# An antibody Fv against a Bdellovibrionales ferredoxin-type protein

The starting design was an antibody Fv that sat on its target, a 2Fe-2S ferredoxin-type domain-containing protein from Bdellovibrionales, mainly through the light chain. Every structure and outcome here reflects a model's prediction, not a laboratory measurement.

Target sequence: MPKIKFSKANREDLEVENGETLMQALTSRGVPVASSCSGKLVCAKCYVQVTDGSYNLSMPDQEERDFMEVKGIDKNCRMACACKVEGDITIDTPYW

Starting design: VH: EVQLVESGGGVVQPGGSLRLSCAASGFTLSSYGMSWIRQAPGKGLEWVSGIKAGSGSTYYRDSVKGRFTISRDNSRKTLYLQMNSLRAEDTAVYYCARGAEAKGDHDGLAYWGQGTTVTVSS VL: DIVMTQTPLSLPVTPGEPASISCRSNQDSQDYRTYFYVEWYLQKPGQSPRLLIYKIPNRFSGVPDRFSGSGAGTDFTLRISRVEAEDVGVYYCMQVSPDSRTFGQGTKVDIK

The predicted pose of the binder on its target:
């Protein structure tokens, strides 16, 4: 099962199911993810920094890339509502 | 058992045309991403073209865009590469290859044929 | 365009010892604008290429565990922990992006 690690937060590793969105994987296990649009890729609040294992997230489609570029999201981030967990990753956000 | 057999190679003059075929067996052709890869004599591998699973969206290396067309005929279980306006630099062994997983468009090229030789010479 | 540059181009090896091949890209694989996966292939003399590693670090089915891939950003490595005589051939890295695939130029691995 894929594992999510937290680089700066003092949180235990999560074991998640392959193919969950990163937002689903986190929120279903009690980890808060900022969102005001319920994962509809509108509000730009659900971004996370991927510090390790970026290859274990699904390939970003054009909609995610365009959205992040317009919103000025930092290059090493992904939108949690738009990407799927496919293997082990290590992540961080400013709000943990 | 997955098998891929290329055919249709030969000798052709510059500016000519050739159609390569890749006979596929042991899997449903439309369920997998497919690619053509070439290797000039004594040189490295060069990806040429791909076709995505399902939708059949196609993509090409820049040097062959407008000259080459990848296509598939699912009922005949055959992948094609139509090559037009051939140039000397297109001389190579051409391989067809299948992705590792059904519906996986960005997965590894796990199965390869034995190749067919194209020679473009005056 | 994403360009993959391999070093060394020729690698003499001694069976039983480790070996490493480097692949460097001109674009950042972790940048969502230029996002790509990296794969490794081996072409043994007289044979068609064979997949070793996909979406680094994943090993393809049937590939011995002495082969491992690592790397992120612009620098990627294939490591063979203990080279065997059957490992000779030309090794290629390849980038996989949404609309493109690009091979490195190859590294020829031979016994000393």
């Amino acid at each position: 099962m894929p594992k999510i690690k937290f680089s700066k937060a003092n949180r235990e590793d999560l074991e998640v199911e392959n193919g969950e969105t990163l937002m689903q994987a986190l929120t279903s296990r009690g980890v808060p993810v900022a969102s005001s649009c319920s994962g509809k890729l509108v509000c730009a609040k659900c971004y996370v920094q991927v510090t390790d294992g970026s290859y274990n997230l699904s390939m970003p489609d054009q909609e995610e890339r365009d959205f992040m570029e317009v919103k000025g999201i930092d290059k090493n981030c992904r939108m949690a509502c738009a990407c799927k967990v496919e293997g082990d990753i290590t992540i961080d956000t400013p709000y943990w | 058992e997955v098998q891929l057999v290329e055919s249709g190679g030969g000798v052709v003059q510059p500016g000519g045309s050739l159609r390569l075929s890749c006979a596929a067996s042991g899997f449903t052709l439309s369920s997998y991403g497919m690619s053509w890869i070439r290797q000039a004599p004594g040189k490295g591998l060069e990806w040429v073209s791909g076709i995505k699973a399902g939708s059949g969206s196609t993509y090409y290396r820049d040097s062959v865009k407008g000259r080459f067309t990848i296509s598939r005929d699912n009922s005949r279980k055959t992948l094609y590469l139509q090559m037009n306006s051939l140039r000397a630099e297109d001389t190579a062994v051409y391989y067809c290859a299948r992705g590792a997983e059904a519906k996986g468009d960005h997965d590894g090229l796990a199965y390869w044929g034995q190749g067919t030789t194209v020679t473009v010479s005056s | 365009d994403i360009v993959m540059t391999q070093t060394p181009l020729s690698l003499p090896v001694t069976p039983g010892e480790p070996a490493s091949i480097s692949c460097r890209s001109n674009q950042d694989s972790q940048d969502y604008r230029t996002y790509f996966y990296v794969e490794w292939y081996l072409q043994k003399p007289g044979q068609s290429p064979r997949l070793l590693i996909y979406k680094i670090p994943n090993r393809f089915s049937g590939v011995p565990d002495r082969f491992s891939g690592s790397g992120a950003g612009t620098d990627f490595t294939l490591r063979i922990s203990r080279v065997e005589a059957e490992d000779v051939g030309v090794y290629y890295c390849m980038q996989v992006s949404p609309d493109s695939r690009t091979f490195g130029q190859g590294t020829k691995v031979d016994i000393k």

Residues are numbered sequentially along each chain, not by an antibody scheme. Binder residues are marked heavy or light.

In CDR-L1, light Y32 lay against target R65, M68 and E69, on a helix, and K75, in a loop. Light D28 formed a salt bridge with that lysine, and light D31 packed against it. Target M59 was surrounded by light Y35, Y37 and P98 and heavy H106, while light K55 paired with target E86. Each step altered the best design so far, called the incumbent.

## Step 1: light Y32Q

With light Y32Q, the complex was predicted to be far less stable. Besides its packing, the tyrosine had hydrogen-bonded to the backbone of target M68, I73 and K75. With glutamine, no reliable pose emerged, suggesting that the broad aromatic ring helped anchor the binder. The change was dropped.

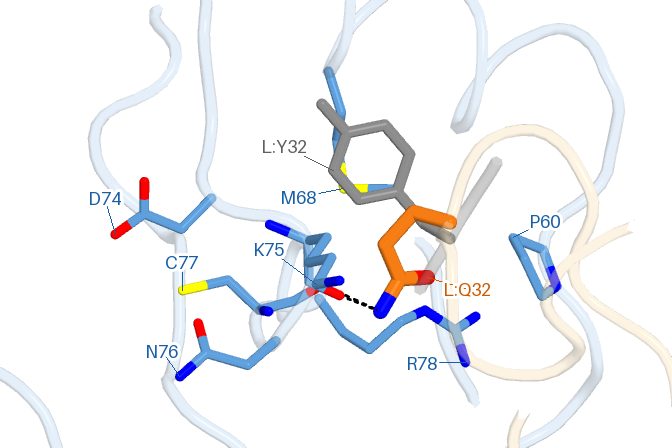
Light Y32Q near target M68, D74 and K75, with the old side chain gray, the new one orange and target residues blue. Only one of the repeated predictions is pictured each time, with dashes for its possible hydrogen bonds; the discussion ignores those that don't recur across predictions.

## Step 2: light F36I

When light F36I was introduced, predicted binding weakened, and the incumbent stayed. Neither residue made steady contact with the target, so contacts did not explain the loss. The phenylalanine may have supported CDR-L1 between the contacting light Y35 and Y37.

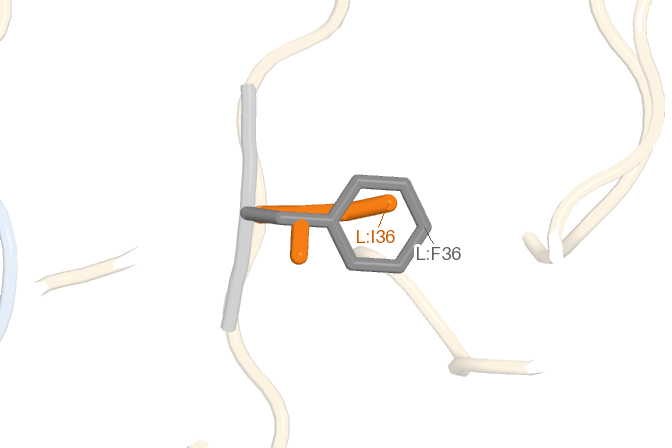
Light F36I, with no target residue close enough to draw.

## Step 3: light S97K

Light S97K, in CDR-L3, disfavored binding in the model and was discarded. Serine and lysine both only grazed target M59. The long, charged side chain gained no partner and may have been awkward to accommodate.

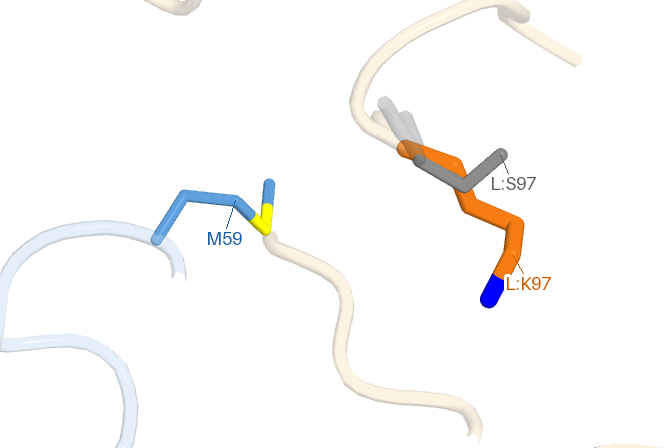
Light S97K beside target M59.

## Step 4: light S29V

Bearing light S29V, the binder was expected to bind much less strongly. The serine had no lasting target contact, whereas valine brushed target S54 and light Q30 now packed on target N76. These gains did not explain the loss, though a branched hydrophobic residue might have distorted CDR-L1. Serine was retained.

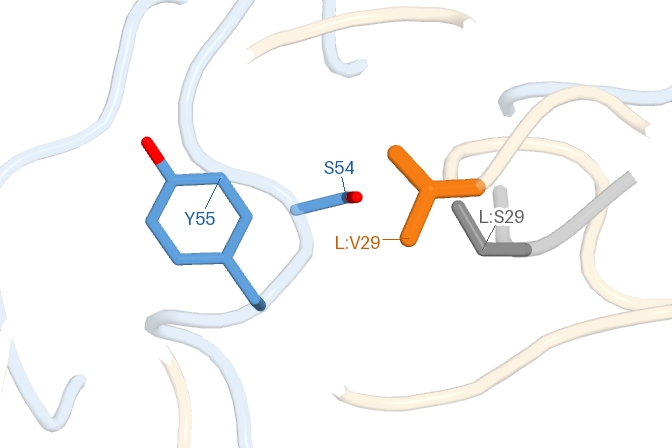
Light S29V near target S54 and Y55.

## Step 5: light S97T

The model indicated that light S97T weakened the interface, so it was rejected. The faint contact with target M59 persisted. Threonine keeps serine's hydroxyl and adds just a methyl group, so this result and the lysine's hinted at limited room.

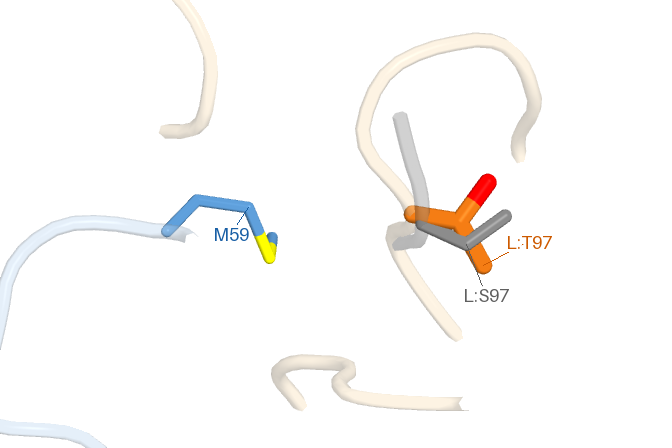
Light S97T beside target M59.

## Step 6: light D31Q

Light D31Q came next, and predicted affinity fell sharply. Aspartate had rested against target K75, but the glutamine variant could not be placed with confidence. Losing a negative charge near the lysine, lengthening the side chain, or both could have been responsible. The incumbent stood.

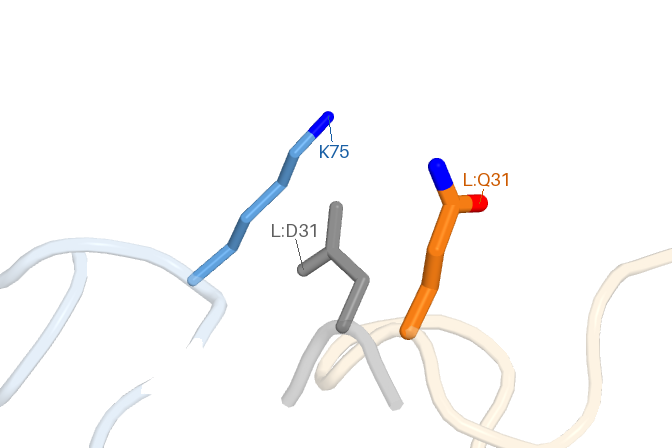
Light D31Q near target K75.

## Step 7: light S97G

With light S97G, the modelled complex was about as stable as before, and the incumbent remained. Glycine still skimmed target M59. The hydroxyl thus seemed dispensable, and all three changes here fitted a position that tolerated only small residues.

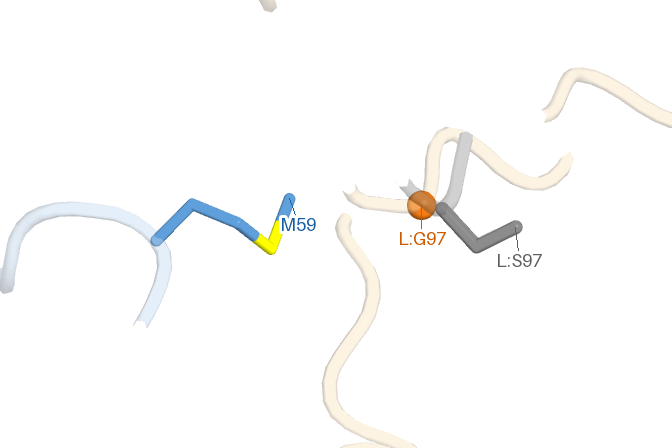
Light S97G beside target M59.

## Step 8: light Y32W

When light Y32W was introduced, predicted binding stayed about the same. Tryptophan preserved the packing on target R65, M68, E69 and K75 and the backbone hydrogen bonds to I73 and K75, while trading the bond to M68 for one to D74. A large aromatic face appeared to be what mattered. Tyrosine stayed in the incumbent.

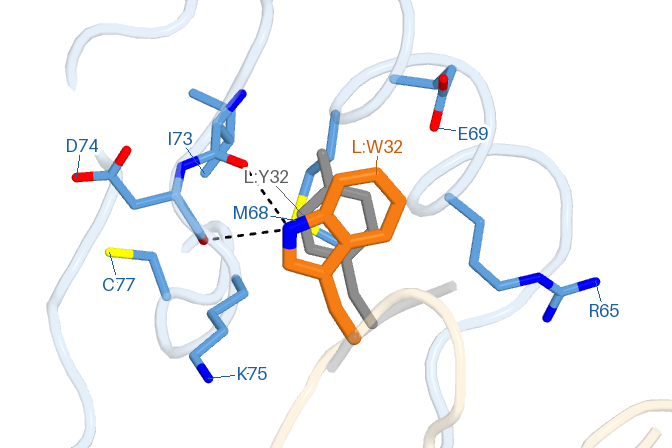
Light Y32W among target R65, M68, E69, I73, D74 and K75.

## Step 9: light N58S

Light N58S, in CDR-L2, had a roughly neutral influence on computed binding and was not kept. Asparagine's glancing contact with target N56 disappeared with serine, and had apparently contributed little.

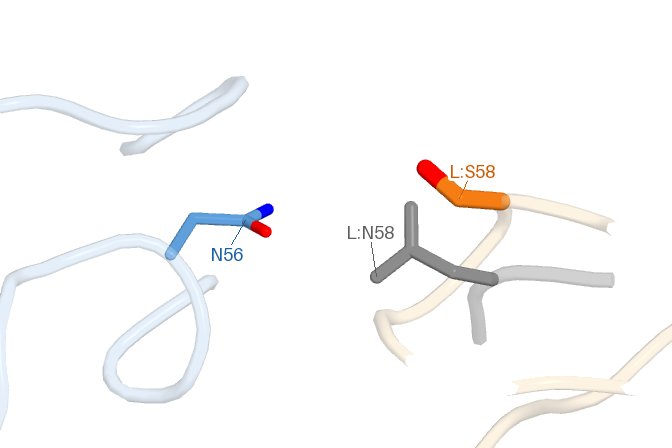
Light N58S near target N56.

## Step 10: light P98Y

Bearing light P98Y, the binder was predicted to bind more strongly, and it became the incumbent. Proline had packed on target M59 and R65 from CDR-L3. Tyrosine kept both and reached D61, while light Y35 gained packing on target R78. The larger ring probably covered surface that proline had left open.

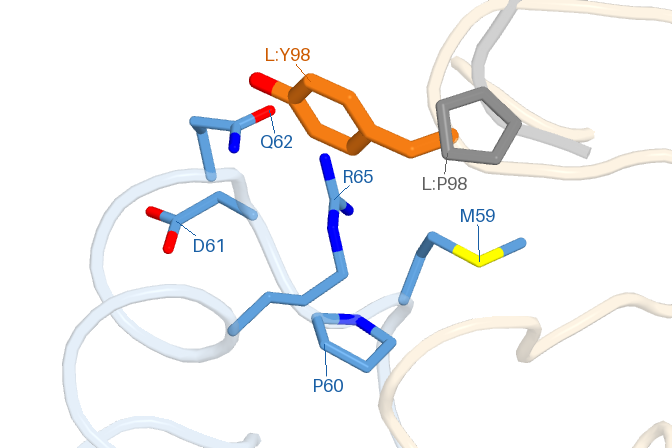
Light P98Y against target M59, P60, D61 and R65.

## Step 11: heavy G104R and light Y37R

Heavy G104R and light Y37R together strengthened the modelled interface, and both were carried forward. In CDR-H3, where glycine had made no steady contact, heavy R104 hydrogen-bonded to target N18 and packed on E86. Light R37 kept tyrosine's packing on target Y55 and M59, bonded to the backbone of Y55 and L57 instead of L57 and M59, and formed a salt bridge with E86.

Positive charge plausibly suited that glutamate, although the acidic heavy D107 now also lay near it, and light Y35 lost its hold on target R78. Neither arginine could be credited alone.

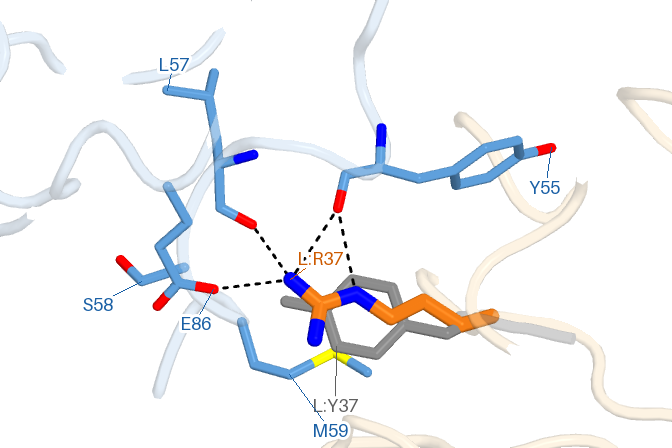
Light Y37R with target Y55, L57, M59 and E86.

## Step 12: light D28M and light D31Y

Light D28M and D31Y were made together, and predicted affinity dropped steeply. Methionine gave up the salt bridge to target K75, while tyrosine still packed on that lysine. Heavy R104 lost its bond to target N18, and light Y32 its bond to the backbone of target E69, though light R33 gained a salt bridge with E69. Stripping negative charge from around K75 was a plausible cause, but the two changes could not be separated here. Both were discarded.

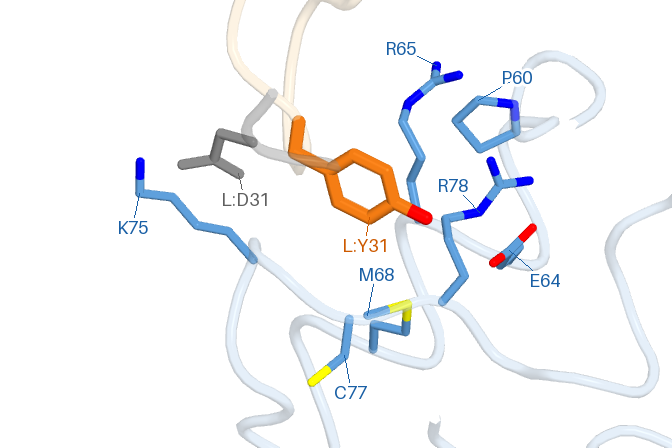
Light D31Y with target R65, M68, K75 and R78.

## Step 13: light P57L

With light P57L, the complex was predicted to be more stable, giving a new incumbent. Proline had made no steady contact from CDR-L2, whereas leucine packed on target Y55, a suitable partner for a hydrophobic side chain. Light S29 and Q30 let go of that tyrosine, but light Y35 regained target R78 and light Y32 regained target R65. The benefit may have come from both the new packing and this resettling.

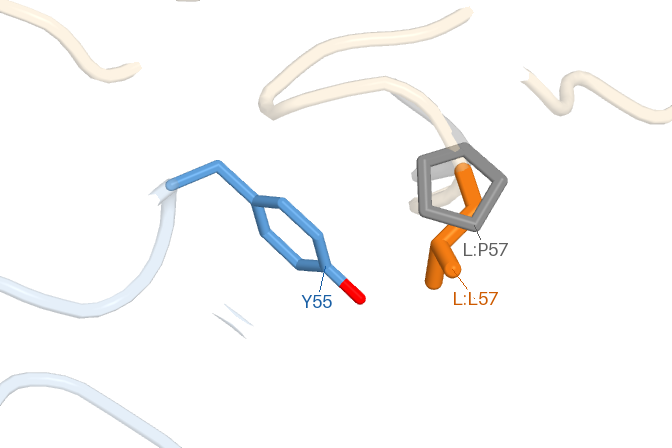
Light P57L against target Y55.

## Step 14: light D31E

When light D31E was introduced, predicted binding weakened, and the change was dropped. Glutamate kept the charge and the packing on target K75, yet light D28 lost its salt bridge to that lysine. Light R33 paired with target E69 without making up the loss. Side-chain length therefore seemed to matter even with charge preserved.

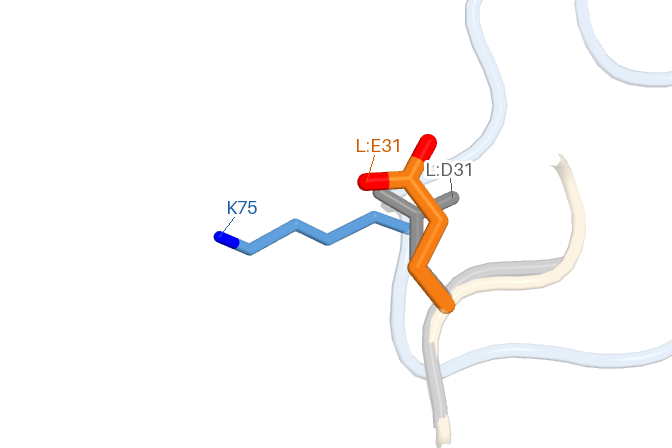
Light D31E near target K75.

## Step 15: light R37W

Light R37W had little net influence on computed binding, so arginine stayed. Tryptophan kept the packing on target Y55 and M59 but lost the backbone hydrogen bonds and the salt bridge with E86. Heavy R104 also left that glutamate. Compensation may have come from light K55 pairing with it again and heavy D107 no longer lying close.

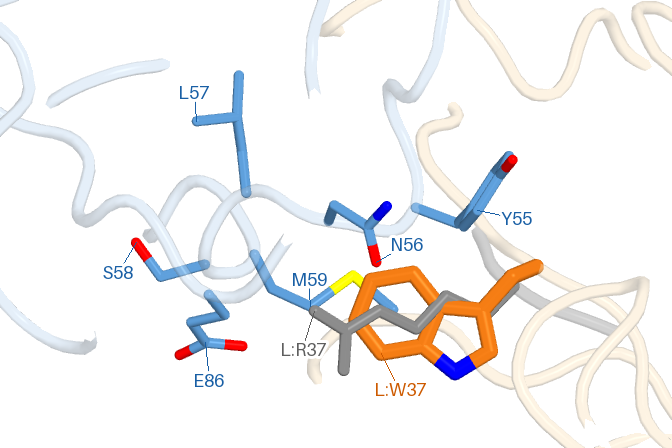
Light R37W with target Y55, L57, M59 and E86.

## Step 16: light D31Y

Bearing light D31Y alone, the binder was expected to bind far less strongly, and the incumbent held. Packing on target K75 survived, and light R33 again paired with target E69, but light Y32 lost its packing on target D74 and its bond to the E69 backbone. The bulky ring may have unsettled its neighbor. This change could by itself have accounted for the loss in step 12.

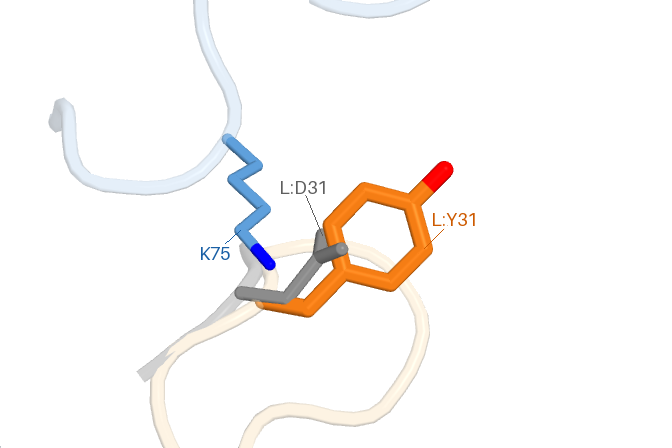
Light D31Y near target K75.

## Step 17: light D31E and light Y32S

Light D31E with Y32S greatly weakened the modelled interface, and neither was kept. Glutamate still touched target K75, but serine retained only packing on M68 from tyrosine's network. Light Y35 lost its bond to target R78, while light Q30 picked up target N76 and light R33 packed on target E69. Since D31E alone had cost less, losing the ring probably deepened the damage.

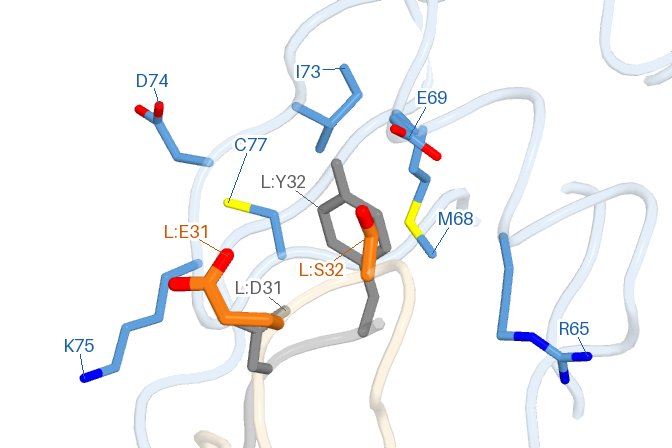
Light Y32S and D31E with target R65, M68, E69, I73, D74 and K75.

## The final design

The best design was the incumbent from step 13, carrying heavy G104R and light Y37R, P57L and P98Y. It was predicted to bind far better than the start, with a confidently modelled interface.

Final design: VH: EVQLVESGGGVVQPGGSLRLSCAASGFTLSSYGMSWIRQAPGKGLEWVSGIKAGSGSTYYRDSVKGRFTISRDNSRKTLYLQMNSLRAEDTAVYYCARGAEAKRDHDGLAYWGQGTTVTVSS VL: DIVMTQTPLSLPVTPGEPASISCRSNQDSQDYRTYFRVEWYLQKPGQSPRLLIYKILNRFSGVPDRFSGSGAGTDFTLRISRVEAEDVGVYYCMQVSYDSRTFGQGTKVDIK

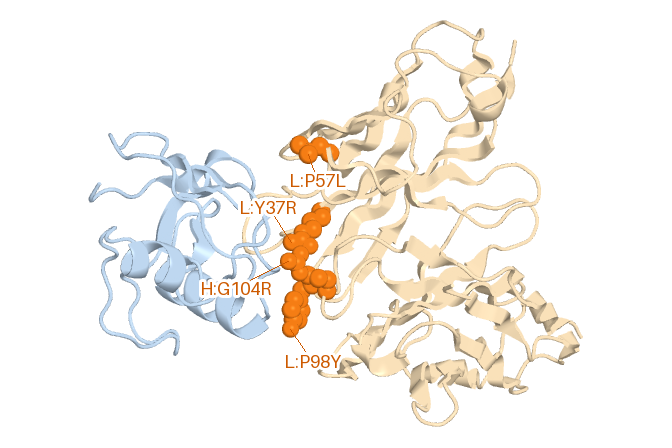
The whole final complex, with the target pale blue, the binder pale orange and side chains that differ from the start as orange spheres.

## What this target wants

The predictions favored a large aromatic residue at light 32, tyrosine or tryptophan, spanning the target's helix and the loop around K75. Beside it they favored aspartate at light 31, where every replacement fared worse. Light D28 supplied a salt bridge to target K75, though it was never changed alone.

Around target M59, the favored design had tyrosines at light 35 and 98 and histidine at heavy 106, while leucine at light 57 covered target Y55. Arginines at heavy 104 and light 37 were favored as a pair near target E86, although tryptophan served about equally at light 37.

The predictions argued against smaller polar residues at light 32, longer or bulkier ones at light 31, and residues larger than serine at light 97. They also disfavored valine at light 29 and isoleucine at light 36, positions that mattered despite little direct contact with the target.